A nanobody against a bacterial glyoxalase

An arginine on one helix of the target, a glyoxalase from Pseudomonadota, is the landmark of this site. Alanines and an isoleucine line the same helix, with a strand and acidic loops nearby.

Target: MTAPPGFATVTPYIFVDEADALVAFLIRALGGEEVGVHYRPDGAIANAQVRIGNATIMVSEASGAYPAMPASYYLYVDDADAAMARAIEGGATEIMPVDDMPYGDRQGGVRDPHGNIWWISQRLSDAAYY

Starting nanobody: DVQLVESGGGLVQAGGSLGLSCAASGTISSRNLMGWYRQAPGKQREMVATSTSRGRTNYADSAKGRFTISRDNAKNTVYLQMNSLKPEDTAVYYCNYFPYSLSIREGDYWGQGTQVTVSS

Backbone model:
């Protein structure tokens, strides 16, 4: 593998305003664990790394050159009901209630305080989607 | 270990104001989340407002425009200023502390709660 340990070939790199708040959300609301953080001289996050399950998410404070870019993510979990409740308690807003979906997932959706969408999905099937 | 002491709850008329305070003591991580949650009888506990140690705030929709969270990191204290109170704000308000530093990972800490009652 050419990626560092714990990183997939395509790894999320999130730019947001108030990056320290997103890091706290990833840890508290989504079960992440902080791997490390570096700060700019002004105290903003230069790069933070949060591990969720087998994946690493990188986060940096947005700037004029690299503005905030909200996106949508799938988060695979063992228990969609518990993960949805945790996300909402941690500050997310529900956008789709948990239900069994035709593609073999028990899934709900939340929006975090920075505008990202997290599809919280529990596989109910061993089959591929396609 | 961390201990949280809430104060400032009480009885107030609708439209009134209250300030809550929560002081944290013990081993306090340099990066943490502090905040206020509330639980009304027969309802689940819900987030009201949170603040990171670096000052990023987050508010429940029901609190926006009426409540303000602030903190004094030198005293490890978080405050909730509640204005324009409504009877539906009646609940036990709990202080919450969550460390997310690499050096300290102990999970959540909760205060004992302080009652806020808003009469019509």
């Amino acid at each position: 593998m050419t990626a560092p340990p714990g990183f997939a070939t395509v790894t999320p790199y999130i730019f947001v305003d108030e990056a320290d708040a997103l890091v706290a959300f990833l840890i508290r609301a989504l079960g992440g664990e902080e791997v490390g953080v570096h700060y700019r001289p002004d105290g903003a996050i230069a790069n933070a790394q949060v591990r969720i399950g087998n994946a690493t998410i990188m986060v940096s404070e947005a700037s004029g050159a690299y503005p905030a870019m909200p996106a949508s993510y799938y988060l695979y979990v063992d228990d969609a009901d518990a993960a949805m409740a945790r996300a909402i308690e941690g500050g997310a807003t529900e956008i789709m209630p948990v239900d069994d979906m035709p593609y073999g997932d028990r899934q709900g959706g939340v929006r975090d305080p920075h505008g990202n969408i997290w599809w919280i999905s529990q596989r109910l099937s061993d089959a591929a989607y396609y | 270990d961390v201990q949280l002491v809430e104060s400032g709850g009480g009885l107030v008329q609708a439209g009134g104001s209250l300030g809550l305070s929560c002081a944290a003591s013990g081993t306090i991580s340099s990066r943490n989340l502090m905040g206020w949650y509330r639980q009304a009888p027969g309802k689940q506990r819900e987030m009201v407002a949170t603040s990171t140690s670096r000052g990023r705030t987050n508010y429940a929709d029901s609190a926006k425009g009426r409540f303000t969270i602030s903190r004094d990191n030198a005293k490890n204290t978080v405050y909730l200023q509640m204005n324009s109170l409504k009877p539906e704000d009646t609940a036990v308000y709990y202080c919450n502390y969550f460390p997310y530093s690499l050096s300290i990972r102990e999970g959540d800490y909760w205060g004992q709660g302080t009652q806020v009652t808003v009469s019509s």

All structures and binding outcomes here are predictions from modelled interfaces, and none is measured. Numbering runs sequentially along each chain, without an antibody scheme.

That arginine, target R28, initially hydrogen-bonds to binder Y37 and N96, lies against binder F98 and forms a salt bridge with binder D108. Each step changes the nanobody and is compared with the running best, which is replaced only by a variant that comes out ahead.

Step 1. N96P/R105T changes two CDR3 residues: N96 hydrogen-bonds to target R28, and R105 grazes target I27. The modelled interaction gets weaker, and the variant has no reliable placement. Proline cannot reproduce the amide's hydrogen bond and may strain the backbone, though either change could be responsible.

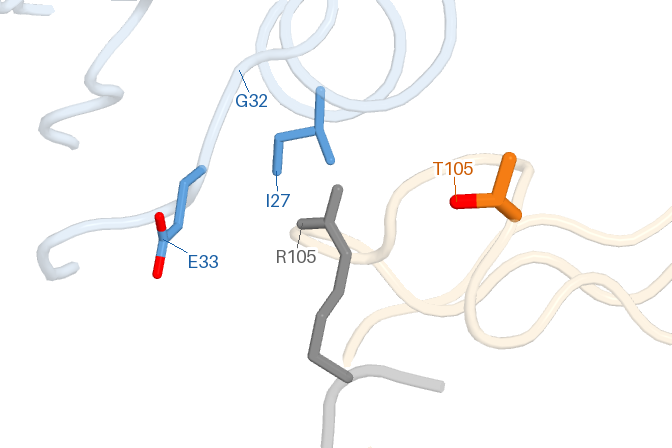
R105T overlaid on the earlier pose near target I27 and E33, with the old side chain gray, the new one orange and target residues blue. The close-ups each come from a single predicted structure, whose polar contacts are dashed; the text follows the consensus of the predictions, so the two can differ.

Step 2. R54Y/N96S replaces a CDR2 arginine that brushes target D20, G43 and A44, along with the asparagine bonded to target R28. Predicted affinity is lower, with no convincing pose. Serine may be too short to reach R28, and tyrosine removes a positive charge near D20.

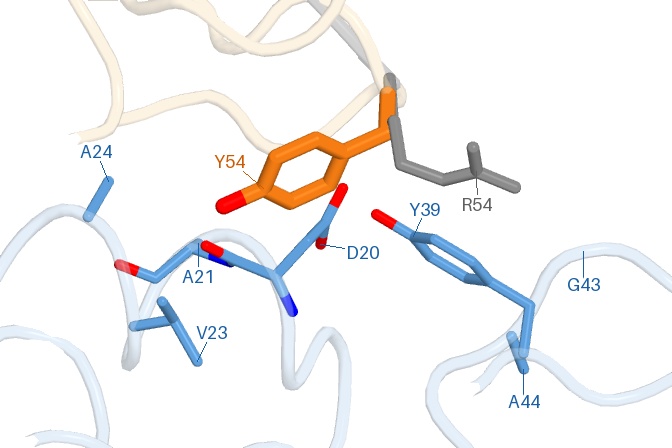
R54Y overlaid on the earlier pose near target D20, G43 and A44.

Step 3. R31Y/L102P alters CDR1 R31, which rests on and hydrogen-bonds to target Y39, and CDR3 L102, which lies against target E34. The pair is predicted to bind more weakly, and its position is uncertain. A rigid ring may fit poorly on the target's strand, or proline may reshape CDR3.

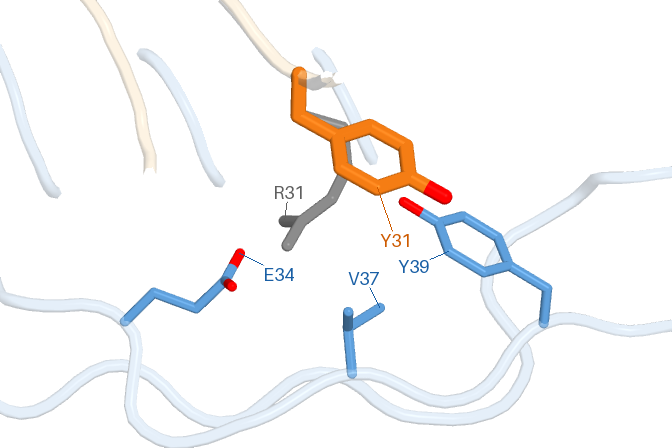
R31Y overlaid on the earlier pose beside target E34, V37 and Y39.

Step 4. Y100E/S101T falls in CDR3, where Y100 covers target A24 and S101 has no lasting contact. This variant comes out behind in the prediction and finds no dependable pose. Glutamate is the likelier cause, since it puts a charge on a nonpolar surface between target acids D20 and E34.

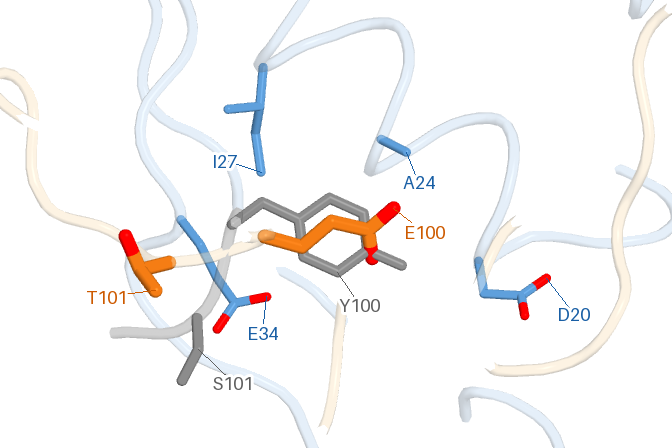
Y100E/S101T overlaid on the earlier pose near target D20, A24, I27 and E34.

Step 5. R56K/F98I changes CDR2 R56, which leans on target E18 and H114, and CDR3 F98, which lies across target I27 and R28. The predicted effect is negative, and the docking is unresolved. Charge and hydrophobicity are conserved, so shape may matter: both changes give up a flat group suited to stacking.

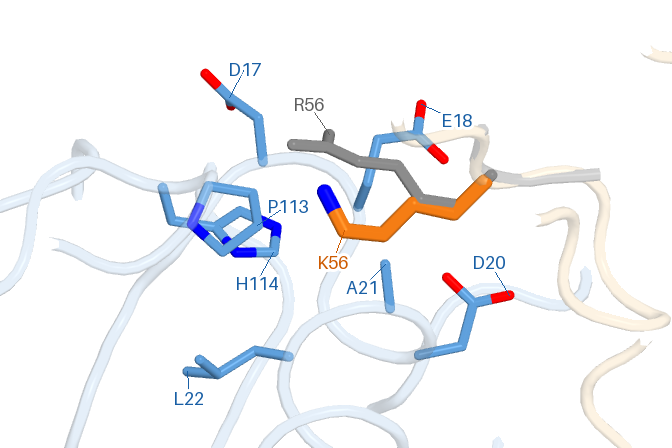
R56K overlaid on the earlier pose near target E18, P113 and H114.

Step 6. T52N/I104S replaces CDR2 T52, which touches target A21, and CDR3 I104, which has no consistent contact. The modelled interaction gets stronger, making this the running best. The nanobody shifts, and N52 sits against target D20, hydrogen-bonding to it and to the backbone of target G43. Binder R31 gains contact with target V37, and binder R56 with target G43 and A44, while framework Y37 loses its hydrogen bonds to target R28 and E89. S104 makes no steady contact, so the amide bridging helix and loop is the more plausible contributor.

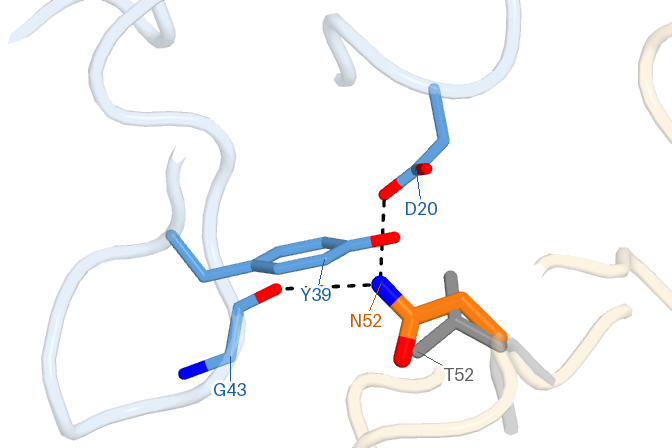
T52N among target D20, Y39 and G43, with the old binder overlaid on the new pose.

Step 7. R31S/N58R comes next. By now binder R31 forms salt bridges with target D20 and E34, touches target V37 and hydrogen-bonds to target Y39, while CDR2 N58 rests on target E18. The pair is predicted to bind more tightly and is carried forward. S31 keeps the V37 contact, and R58 adds a salt bridge to E18. Binder L33 now meets D20, and binder Y100 reaches E34 and the D20 backbone, although binder L102 leaves target I27. Shrinking residue 31 may make room for Y100, but that cannot be separated from the new charge pair.

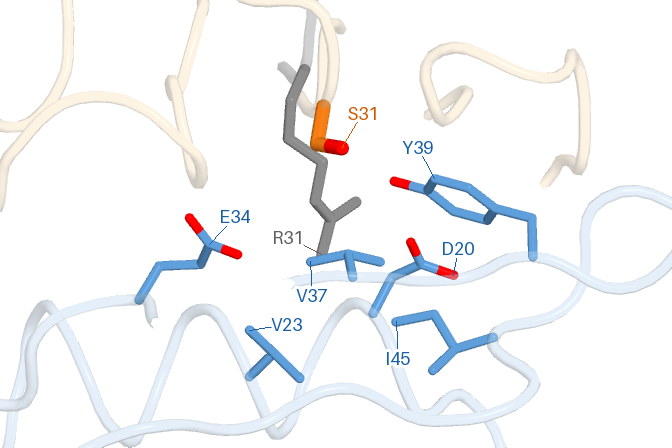
R31S near target D20, E34, V37 and Y39.

Step 8. S30K/R105E changes one residue in CDR1 and one in CDR3, neither in steady contact with the target. Predicted affinity is much lower. Neither replacement engages the target, yet the pose shifts and binder Y100 loses target A24. The contacts do not explain so large a drop.

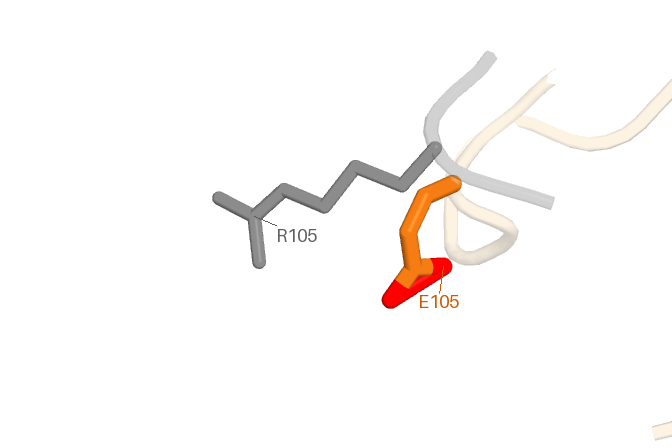
R105E, with no target residue close enough to draw.

Step 9. S30K/S103K puts lysines in place of two serines that lack lasting contacts. The modelled interaction gets weaker. K30 remains free, and K103 only skims target E33. S30K is common to this step and the previous one, making it a suspect, perhaps through the shape of CDR1.

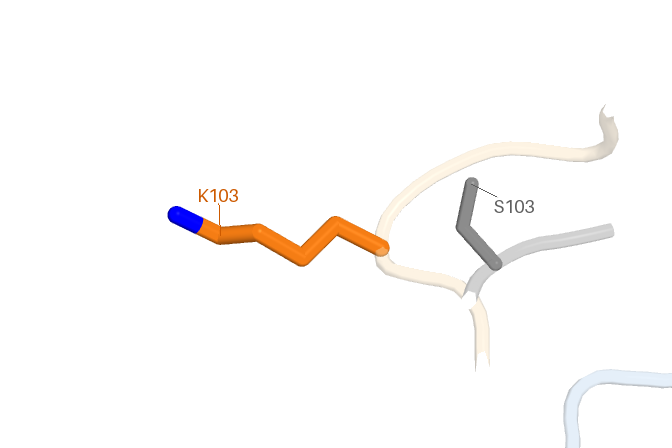
S103K, with no target residue within drawing range.

Step 10. N32W/F98D replaces CDR1 N32, at the edge of target Y39, and F98, now spanning target A24, I27 and R28. The variant falls far behind in the prediction, with no credible placement. Aspartate might pair with R28, but it cannot cover the nonpolar helix face. The bulky tryptophan may also disturb CDR1.

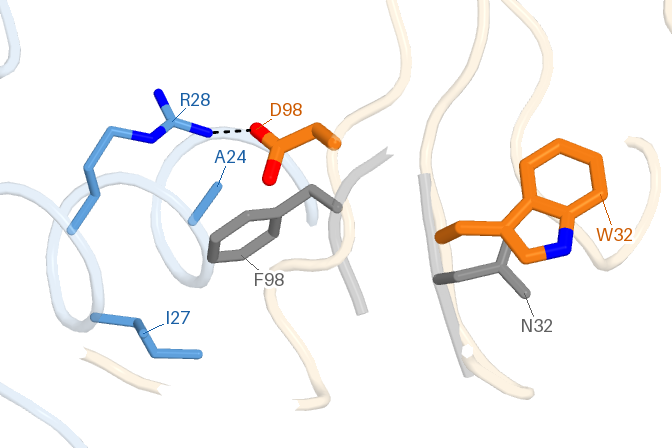
N32W/F98D, shown with target A24, I27 and R28.

Step 11. S53A/N96L changes two light contacts, CDR2 S53 with target Y39 and N96 with target R28. The predicted effect is strongly negative, and no pose is well supported. Such faint contacts do not account for it. Both polar side chains may help hold the nanobody's own loops.

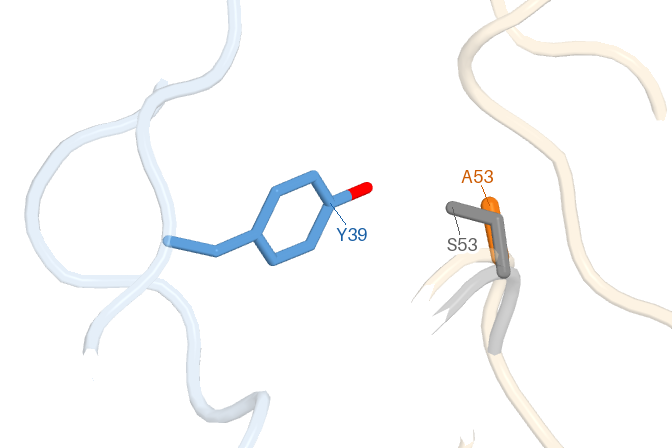
S53A beside target Y39.

Step 12. S31F/S53D replaces the serines that touch target V37 and brush target Y39, respectively. This pair is predicted to bind far more weakly and cannot be placed reliably. Phenylalanine may crowd the strand, as tyrosine may have in step 3, while aspartate brings negative charge to an acidic region.

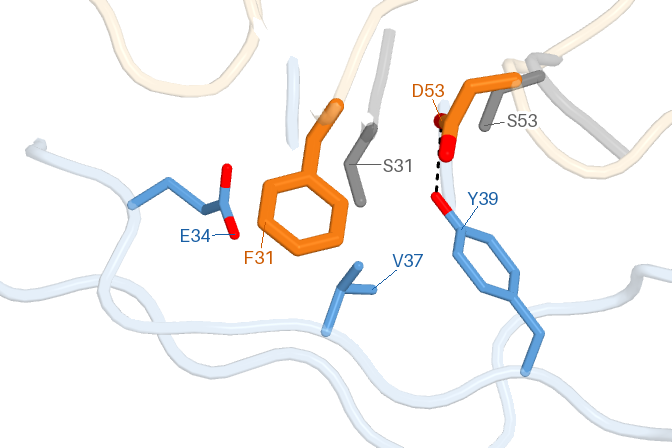
S31F/S53D near target E34, V37 and Y39.

Step 13. S103K/R105E combines two CDR3 changes seen earlier, at positions with no steady contact. Predicted affinity is higher, and this becomes the running best. Neither new side chain holds the target, but binder Y100 trades target A24 for V37, suggesting an indirect adjustment of the loop. Both changes fared poorly alongside S30K, which deepens the suspicion of that lysine.

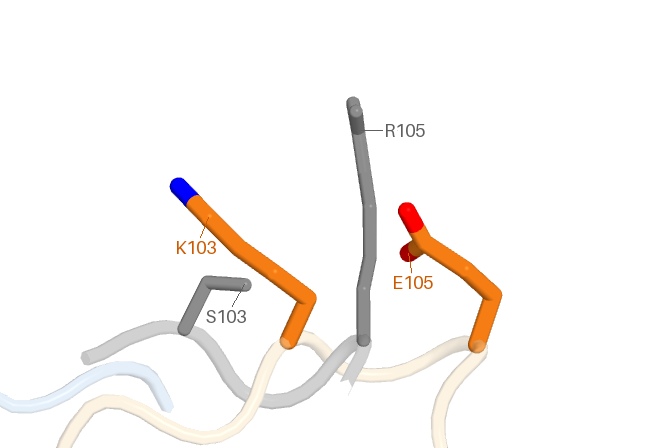
S103K/R105E with the old binder overlaid on the new pose and no target residue near enough to draw.

Step 14. L33I/S53D alters CDR1 L33, which sits against target D20, and S53, still at the margin of target Y39. The modelled interaction gets much weaker, leaving the pose undetermined. S53D again accompanies a large loss, although isoleucine's branching near the backbone could also spoil the fit at D20.

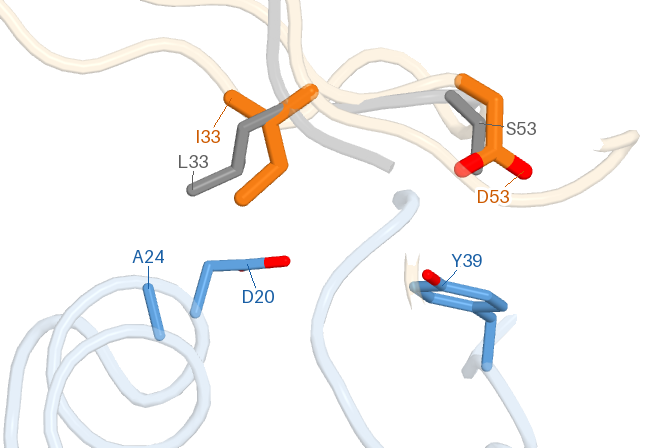
L33I/S53D overlaid on the earlier pose near target D20, A24 and Y39.

Step 15. N52E/Y100F changes both residues that hydrogen-bond to target D20. N52 also binds the target G43 backbone, and Y100 contacts target V23, I27, E34 and V37. The variant comes out far behind in the prediction, without a trustworthy pose. Glutamate probably repels D20, and phenylalanine lacks the hydroxyl to bond with it, so either could be costly.

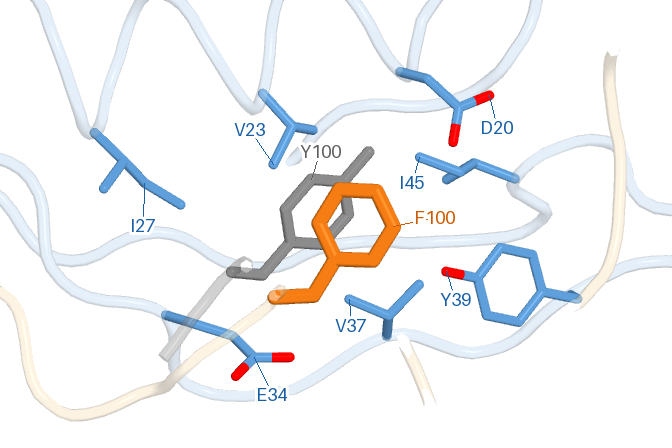
Y100F overlaid on the earlier pose among target D20, V23, I27, E34 and V37.

Step 16. Y100L/S104D replaces the same tyrosine, together with CDR3 S104, which grazes target R86. Predicted affinity is far lower. L100 touches only target A24, D104 finds no steady partner, and binder N52 loses its packing against target D20. Leucine apparently supplies neither the reach nor the hydrogen bonding of tyrosine.

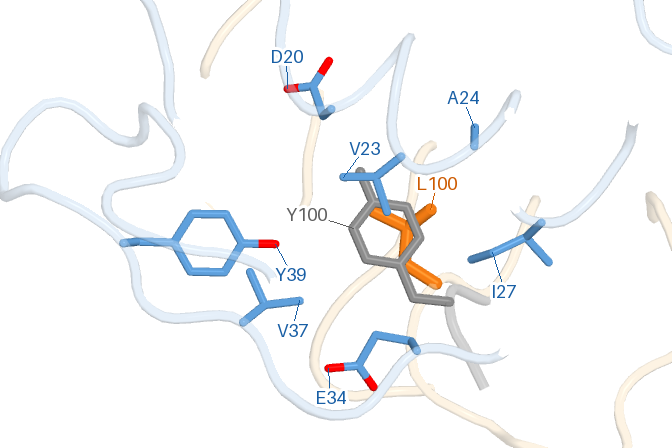
Y100L near target D20, V23, A24, I27 and V37.

The overall best is the design from step 13, carrying R31S/T52N/N58R/S103K/I104S/R105E. It is predicted to bind far more tightly than the start, with moderate confidence in the modelled interface.

Final nanobody: DVQLVESGGGLVQAGGSLGLSCAASGTISSSNLMGWYRQAPGKQREMVATSNSRGRTRYADSAKGRFTISRDNAKNTVYLQMNSLKPEDTAVYYCNYFPYSLKSEEGDYWGQGTQVTVSS

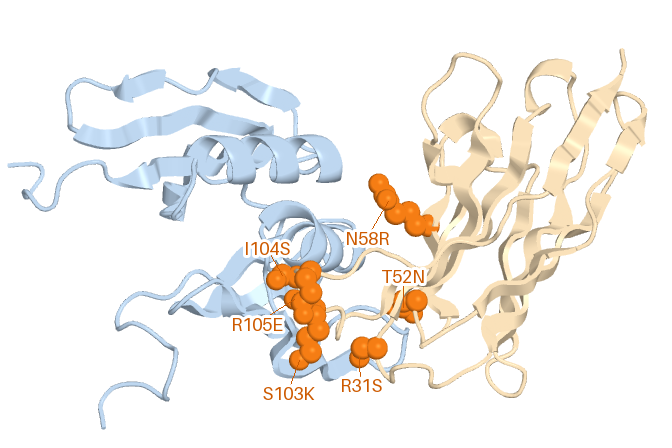
The final complex, with the target pale blue, the binder pale orange and side chains that differ from the start as orange spheres.

The predictions favor a binder that surrounds target D20 with neutral hydrogen-bonding groups and covers the adjacent helix with aromatic rings. Binder N52 links D20 to the G43 backbone, with binder L33 alongside. Binder Y100 bonds to D20 while filling the space among target V23, I27, E34 and V37. Binder F98 covers target A24, I27 and R28, and binder D108 pairs with R28. A small polar residue suits binder position 31, against target V37 and Y39. CDR2 arginines complete the interface: R54 lies on target Y39 and G43, R56 forms salt bridges with target D42 and E61, and R58 meets target E18.

Because every change came paired, the cautions are inferences. The predictions argue against acids at binder positions 52, 53, 98 and 100, aromatic bulk at 31 or 32, lysine at 30, and replacing N96, F98 or Y100.